Student: The target is a MerR family transcriptional regulator from Bacillaceae: MYRIGELAKLANVSKRTIDYYTQIGLLHAEKTSQSNYRLYSEQALADIHFIEECKVFNMSLQDIKERMELKKSKTNEEDKLIKQAEILATHMKQLEHEIKELKPIFDKMNGEKQELIASRISPQSMALMQSLMVLLH

The starting binder is: QKKLLKKLKEIVAKQQREEKEYEEFMKRQEENPDEALSDEEIDKVRKKYYSNFYNILLKIIRLMRKLVESLIKQ

The two are predicted to dock like this:
Amino acid sequence: MYRIGELAKLANVSKRTIDYYTQIGLLHAEKTSQSNYRLYSEQALADIHFIEECKVFNMSLQDIKERMELKKSKTNEEDKLIKQAEILATHMKQLEHEIKELKPIFDKMNGEKQELIASRISPQSMALMQSLMVLLH
Amino acid sequence: QKKLLKKLKEIVAKQQREEKEYEEFMKRQEENPDEALSDEEIDKVRKKYYSNFYNILLKIIRLMRKLVESLIKQ
């Protein structure tokens, strides 16, 4: 069990961020004593890490909430996979759009700048593809 | 679905081979300065490789999206 300050330190986020996530329903405090502090479980730490990863992919808070509900749901494994696949497809549409919009700018760069940009994109693209291959196996 | 996955694997394998060939080409330029192409010619090769890389990346992402969408439609 963690107090909000301990959780913020462990998760490397501000107390304000934890308050916000709790207020909008993404996190749950496990217990309140008769004192004024909230307690968070190890699950809250894992949930914060998940939320922060989803934000890297520009997911809306509604999409993040739906995916978290899938992880905690007692639904069968097939339903969880389908819903996770829907979220993944949405992320891939957004990624495709962003990459397509950058192409005219990319094509105007010299080869050294193109190499620099490709070196930053390629590992992330490979990780995505590897994750997809494992998921679709 | 199986056809999309096969096509995706083939495109990725082709890109991996092209990347290896490009890296070997660039290594030869560094190791053999007396026979090396000019900086201008090397930049032309680099631009051609990365233009093709970018197009393949878009195709890979599109195929991955289509594969995921085909699973949802079941």
């Amino acid at each position: 069990m963690y107090r909000i300050g301990e959780l913020a330190k462990l998760a490397n986020v501000s107390k304000r961020t934890i308050d916000y996530y709790t207020q909008i329903g993404l996190l749950h405090a496990e217990k309140t004593s008769q004192s004024n502090y909230r307690l968070y479980s190890e699950q809250a730490l894992a949930d914060i890490h998940f939320i922060e990863e989803c934000k890297v992919f520009n997911m809306s808070l509604q999409d993040i909430k739906e995916r978290m509900e899938l992880k905690k749901s007692k639904t069968n494994e097939e339903d969880k996979l389908i819903k996770q696949a829907e979220i993944l497809a949405t992320h891939m549409k957004q990624l495709e759009h962003e990459i397509k919009e950058l192409k005219p700018i990319f094509d105007k760069m010299n080869g050294e700048k193109q190499e620099l940009i490709a070196s930053r994109i390629s590992p992330q693209s490979m990780a995505l593809m590897q994750s997809l291959m494992v998921l679709l196996h | 679905q199986k056809k999309l996955l096969k096509k995706l694997k083939e495109i990725v394998a082709k890109q991996q081979r092209e990347e290896k060939e490009y890296e070997e080409f660039m290594k030869r330029q560094e190791e053999n300065p007396d026979e090396a192409l000019s900086d201008e010619e090397i930049d032309k090769v680099r631009k051609k490789y990365y233009s093709n890389f970018y197009n393949i990346l878009l195709k890979i992402i599109r195929l991955m999206r289509k594969l995921v969408e085909s699973l949802i439609k079941q």

All structures and outcomes here are predictions rather than measurements, so real binding may differ.

What happens with the binder edits Y22→K, R46→H and I61→R?

Tutor: Y22 grazes target E115, R46 forms a salt bridge with it, and I61 rests against target L95, E96 and I99. Predicted affinity is lower, and no reliable bound arrangement emerges. Arginine may be too long and charged for the partly hydrophobic site at 61, but the effects can't be separated.

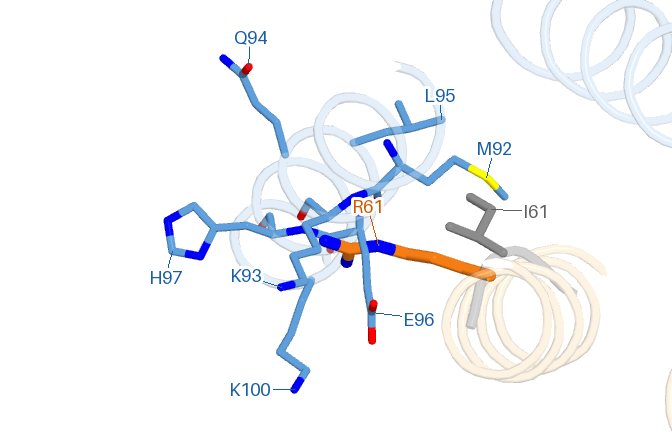
I61→R laid onto the earlier pose near target M92, L95 and E96, with the old side chain gray, the new orange and target residues blue. The close-ups each come from a single predicted structure, whose polar contacts are dashed; some don't hold up in repeat predictions, and the text doesn't count them.

Student: What about F53→Y with Y54→L?

Tutor: F53 touches target A118. Y54 lies against target I99, L102, K103 and F106, hydrogen bonding to the backbone of I99 and K103. Predicted binding is greatly improved, and this candidate becomes the baseline. Y53 keeps A118, while L54 keeps I99, K103 and F106 without the hydrogen bonds. Binder S51 gains a hydrogen bond to target D107. The smaller leucine may let the helix settle better, though either edit could be responsible.

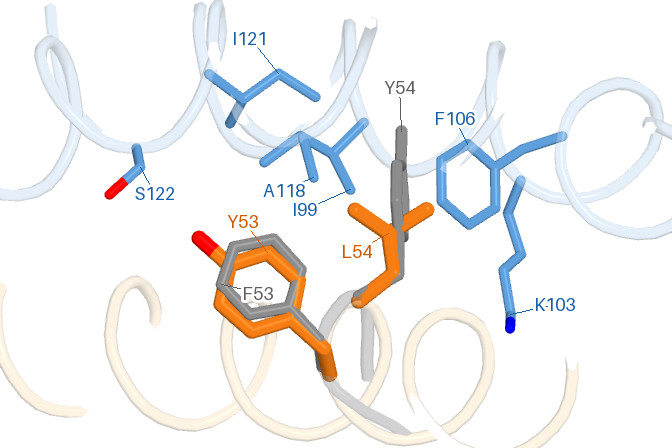
Y54→L and F53→Y near target I99, K103, F106 and A118, with the old binder laid onto the new pose.

Student: How does L57→P fare?

Tutor: L57 sits against target I99 and S125. The edit is predicted to diminish binding sharply. Proline only skims those residues, and binder Y50 loses target F106. Lacking a backbone amide hydrogen, proline probably distorts the binder's second helix, which makes most of the contacts.

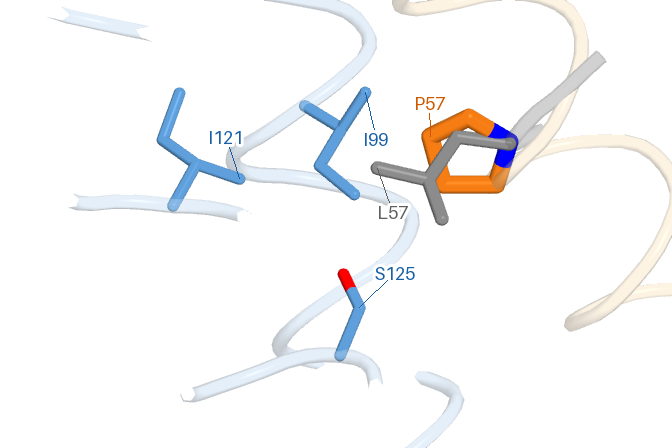
L57→P beside target I99, I121 and S125.

Student: And D43→I, N55→E and I72→H together?

Tutor: D43 hydrogen bonds to the backbone of target G111, N55 bonds to target K103, and I72 meets target A85 and E86. Predicted affinity is much lower, with no dependable placement of the binder. Disturbing both ends of the second helix's contact strip may be too much, but the cause is unresolved.

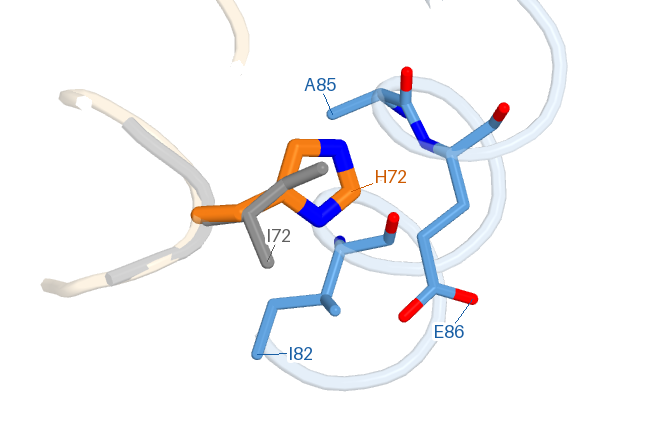
I72→H laid onto the earlier pose near target I82, A85 and E86.

Student: What does R46→Y do alone?

Tutor: R46 lies along target G111 and E112 and pairs with E115. Predicted binding is greatly reduced. Tyrosine keeps only G111. Losing the salt bridge may contribute, or a rigid ring may simply fit this acidic spot poorly.

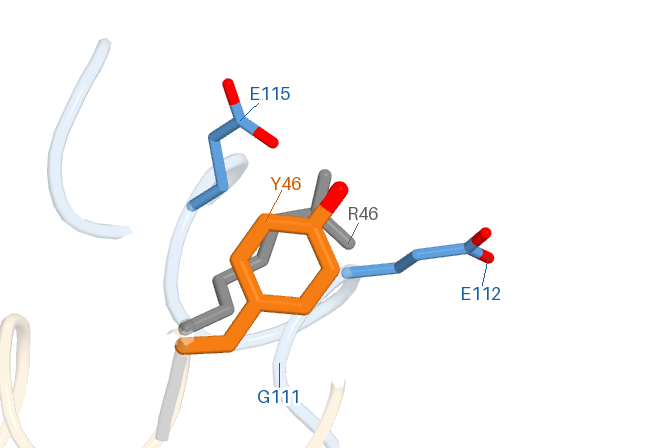
R46→Y beside target G111, E112 and E115.

Student: What about V12→K, in the first helix?

Tutor: V12 touches target F57. Predicted affinity is lower. The lysine meets target M129 instead, while binder K9 takes up F57. A small nonpolar side chain probably suits these hydrophobic neighbours better than a charged one.

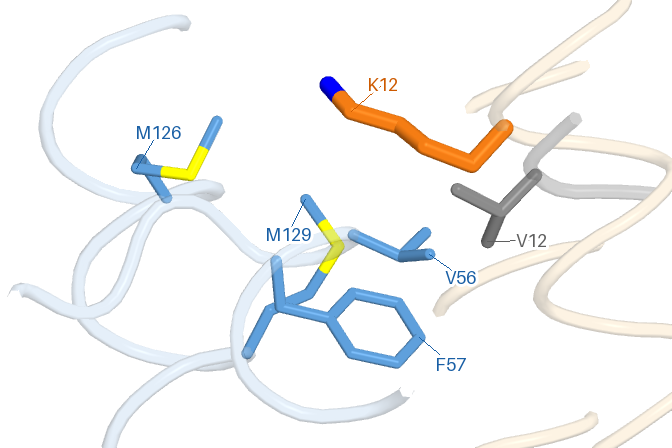
V12→K near target V56, F57 and M129.

Student: Suppose a candidate combines L8→K, K47→S and L71→V.

Tutor: L8 brushes target F57 and L132, K47 contacts target N110 and Q114, and L71 leans on target L135 and L136. These edits are predicted to diminish binding greatly. S47 hydrogen bonds to Q114, but K8 only grazes target M133, and V71 has no lasting contact. Binder M64 also loses target M92 and L128. Weaker hydrophobic packing is a plausible cause.

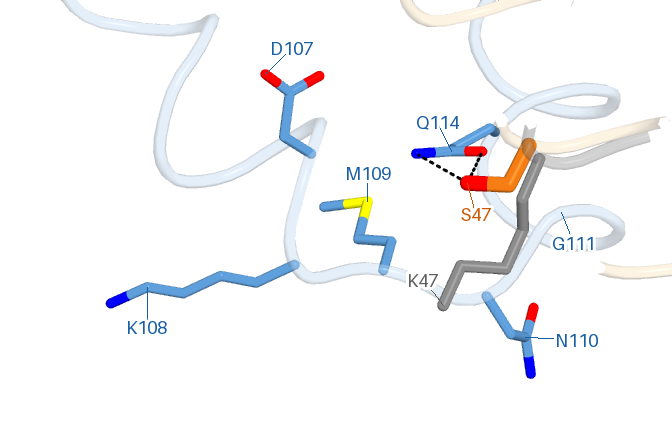
K47→S near target M109, N110 and Q114.

Student: What comes of V68→L?

Tutor: V68 nestles among target A85, L88, A89 and M92. Predicted affinity is much lower. Leucine keeps those neighbours and adds target L132, yet binder L71 loses target L136. The extra bulk may shift the end of the helix, so an added contact need not mean a better fit.

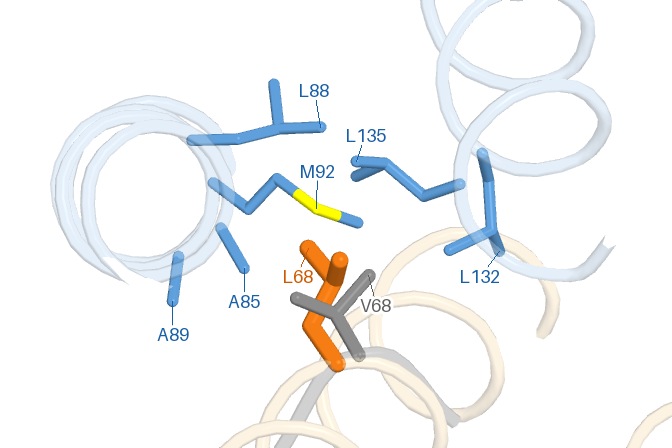
V68→L among target A85, L88, A89, M92 and L132.

Student: And L5→K with Q16→M?

Tutor: L5 lightly touches target E53 and L136, and Q16 hydrogen bonds to the backbone of target V56. Predicted binding is strongly reduced. K5 only skims target L136 and H137, and M16 finds no stable partner. Binder M64, L67 and V68 each lose a contact, suggesting that edits in the first helix can unsettle the second.

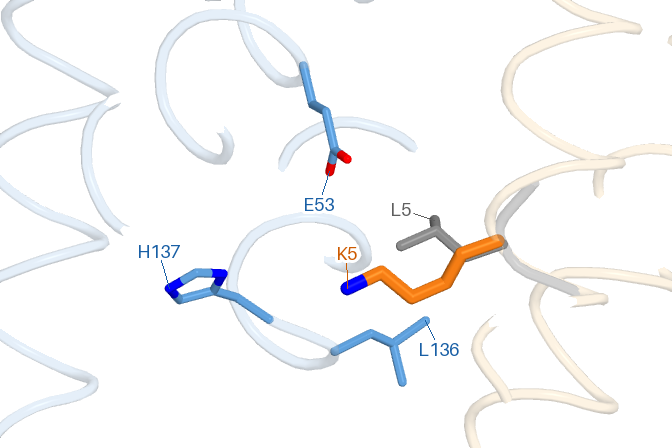
L5→K near target E53, L136 and H137.

Student: How about K47→Q?

Tutor: K47 rests against target N110 and Q114. This edit is predicted to boost binding and joins the baseline. Glutamine keeps both contacts and adds a hydrogen bond to the backbone of target M109, so its neutral amide seems to suit this loop. Binder L5 and K9 also gain contact with target F57.

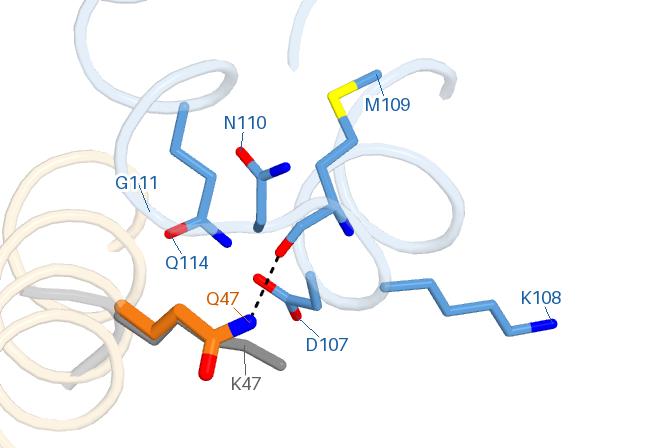
K47→Q beside target M109, N110 and Q114.

Student: What follows from S51→A, L54→F and L67→Q?

Tutor: S51 hydrogen bonds to target K103 and D107, L54 contacts target I99, K103 and F106, and L67 touches target L132. Predicted affinity is far lower. A51 loses the hydrogen bonds, F54 loses K103, and Q67 moves to target L136. The missing hydroxyl, the larger ring and a polar group among leucines could each contribute.

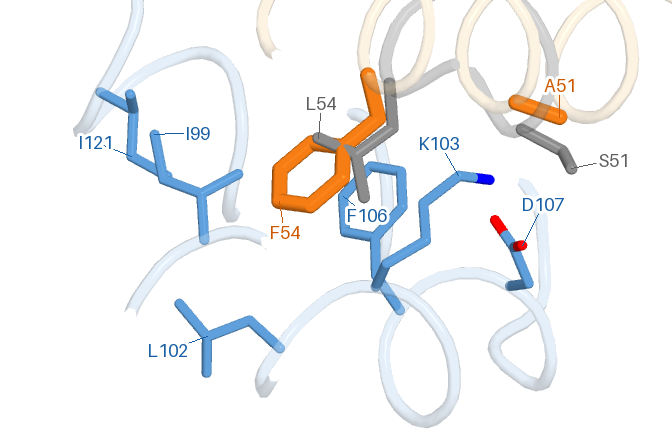
L54→F and S51→A near target I99, K103, F106 and D107.

Student: What about V12→I, R46→K and Y50→D?

Tutor: V12 now touches target V56 and F57, R46 pairs with target E115, and Y50 spans target F106, Q114, E115 and A118. Predicted binding is greatly reduced, and the binder's position becomes uncertain. Y50→D is the chemical suspect, since it replaces a broad ring with a negative charge near E115, but it isn't isolated.

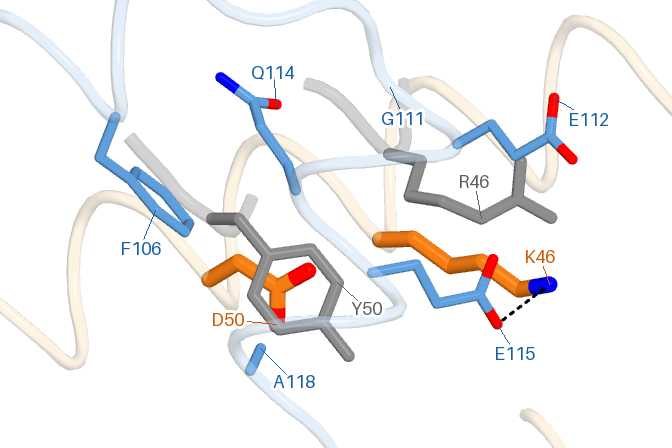
Y50→D and R46→K near target F106, Q114, E115 and A118.

Student: And Y50→L with M64→K?

Tutor: Y50 covers that same patch, while M64 sits among target M92, L128, M129 and L132. Predicted affinity is much lower, again without a trustworthy bound structure. Burying lysine in a hydrophobic cluster is probably costly, and leucine may not cover what tyrosine does.

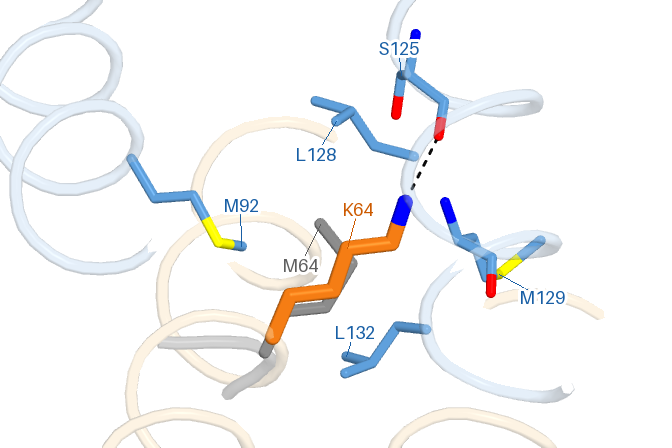
M64→K among target M92, L128, M129 and L132.

Student: How does V68→L behave now that the baseline has Q47?

Tutor: Here V68 touches target A85, L88, A89, M92 and L135. Once more, the edit is predicted to diminish binding greatly. Leucine gains target L132 but loses M92 and L135, and binder L5 and K9 lose contacts too. That supports the idea of a site sized for valine.

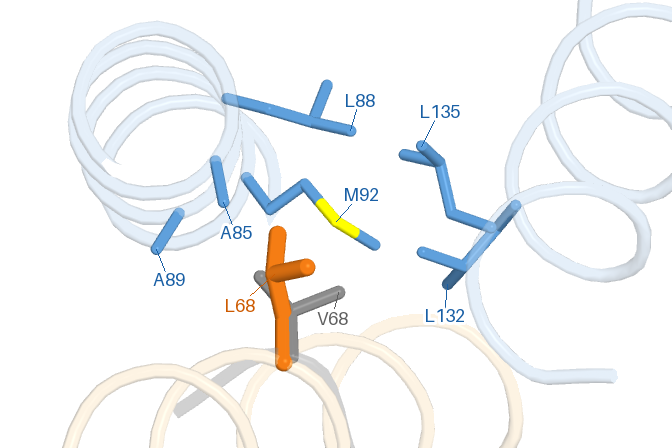
V68→L near target A85, M92, L132 and L135.

Student: What do N55→D, I60→K and L67→I do?

Tutor: N55 hydrogen bonds to target K103, I60 hardly reaches target M129, and L67 contacts target L132. Predicted affinity is higher, and all three edits enter the baseline. D55 forms a salt bridge with K103, K60 lies against M129, and I67 keeps L132. Binder Q16 switches its hydrogen bond from target V56 to N58. Charge pairing may help, although no single edit can take the credit.

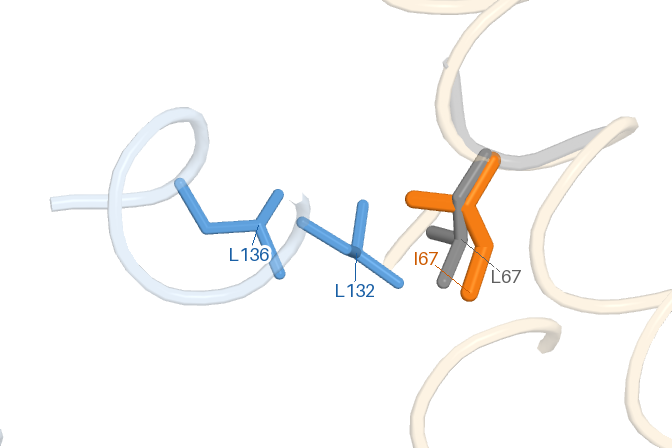
L67→I beside target L132 and L136.

Student: How does a candidate with R46→T, S51→Y and E69→Q compare?

Tutor: R46 pairs with target E115, S51 bonds to target K103 and D107, and E69 grazes target A89 and K93. Predicted binding is reduced. T46 touches only target G111, Y51 loses serine's hydrogen bonds, and Q69 has no persistent contact. Tyrosine may be too long to place its hydroxyl where serine does, though the other edits could matter.

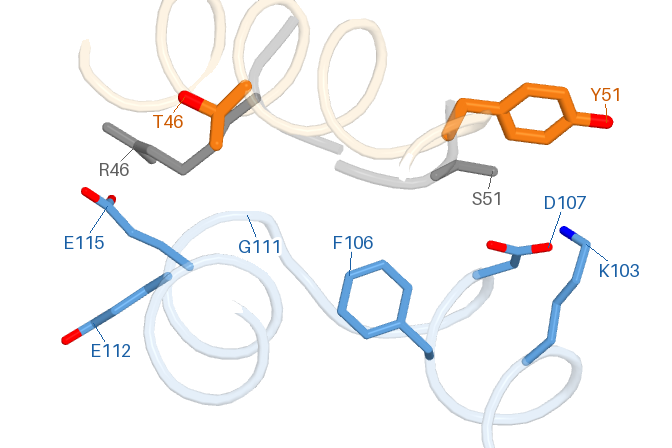
R46→T and S51→Y near target K103, D107, G111 and E115.

Student: What about K9→V, R65→K and V68→R?

Tutor: K9 forms a salt bridge with target E53. R65 forms one with target E96 and touches M92 and K93, while V68 fills its hydrophobic site. Predicted affinity is lower. V9 keeps its neighbours without the charge pair, and K65 retains its salt bridge but loses K93. R68 hydrogen bonds to the backbone of target A85 but gives up L88 and L135. The new bond apparently doesn't offset the combined losses.

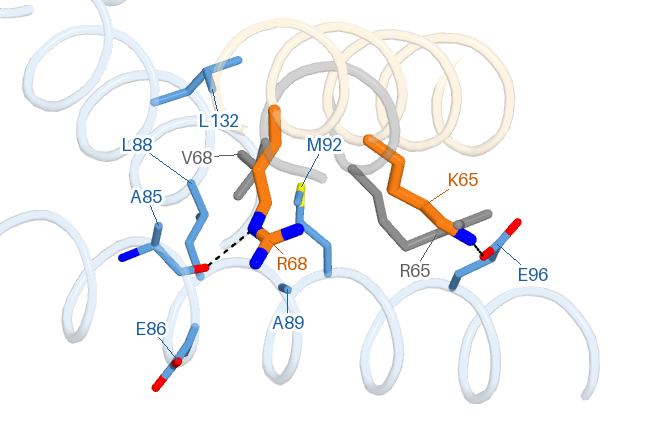
V68→R and R65→K near target A85, L88, M92 and E96.

Student: And L57→I, L58→K and I67→V?

Tutor: L57 touches target I99, L58 touches target E96, I99 and K100, and I67 meets target L132. Predicted binding is essentially unchanged, so the baseline stays. I57 shifts to target S125, K58 keeps only I99, and V67 keeps L132. These positions seem tolerant, unless opposing effects cancel.

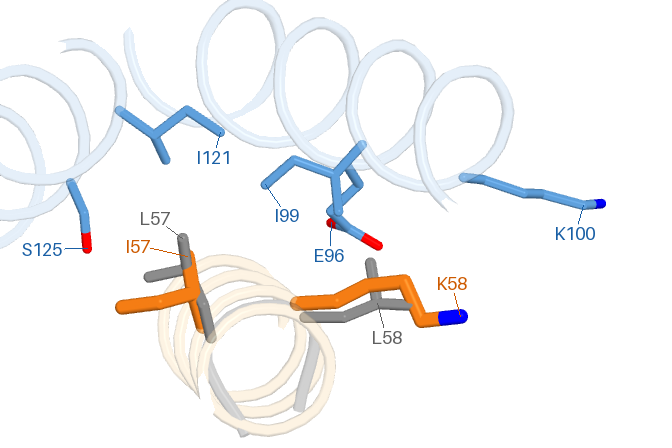
L58→K and L57→I near target E96, I99, K100 and S125.

Student: What happens with R46→A, L57→Q and K60→I?

Tutor: R46 pairs with target E115, L57 contacts target I99, and K60 contacts target M129. Predicted affinity is about the same, and the edits aren't kept. A46 loses the salt bridge, Q57 hydrogen bonds to target S125, and I60 only brushes S125 and M129. Binder L5 and I67 gain target L136. The salt bridge therefore seems dispensable or replaceable, so its loss alone may not explain R46→Y.

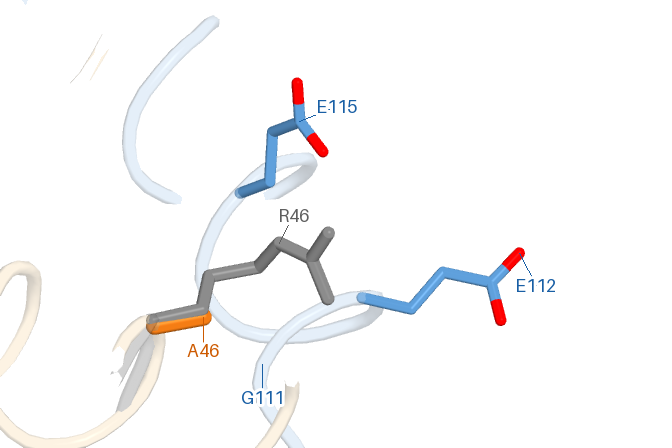
R46→A beside target G111, E112 and E115.

Student: Which design is best overall?

Tutor: The baseline carrying F53→Y, Y54→L, K47→Q, N55→D, I60→K and L67→I, whose predicted affinity is far higher than the starting binder's. Its interface is modelled with confidence, and its sequence is: QKKLLKKLKEIVAKQQREEKEYEEFMKRQEENPDEALSDEEIDKVRQKYYSNYLDILLKKIRLMRKIVESLIKQ

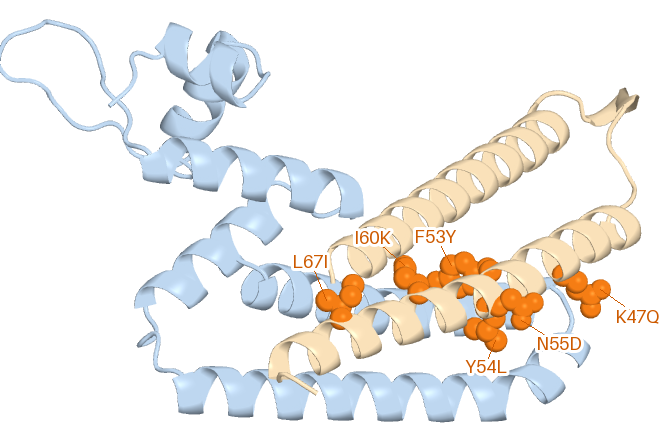
The final complex, with the target pale blue, the binder pale orange and side chains that differ from the start as orange spheres.

Student: What does this target want from a binder?

Tutor: The predictions favor an unbroken second helix with a closely fitted hydrophobic face. That means aromatic Y50 over target F106 and A118, and leucine at 54 against target I99 and F106, alongside Y53. Further along, nonpolar I61 and M64 meet target M92, compact V68 sits by target A85 and L88, and L71 reaches target L135 and L136.

Around that face, they favor matched polar partners: Q47 for the backbone of target M109, small S51 for target K103 and D107, acidic D55 for K103, and basic R65 for target E96. In the first helix, they favor nonpolar V12 by target F57, with K9 and Q16 meeting target E53 and N58. Many of these preferences rest on combined edits and remain tentative.

Binder positions 57, 58, 60 and 67 appear to allow some variety. The predictions argue most directly against proline at 57, leucine at 68, tyrosine at 46 and lysine at 12, and less directly against charged side chains at 50, 61 and 64.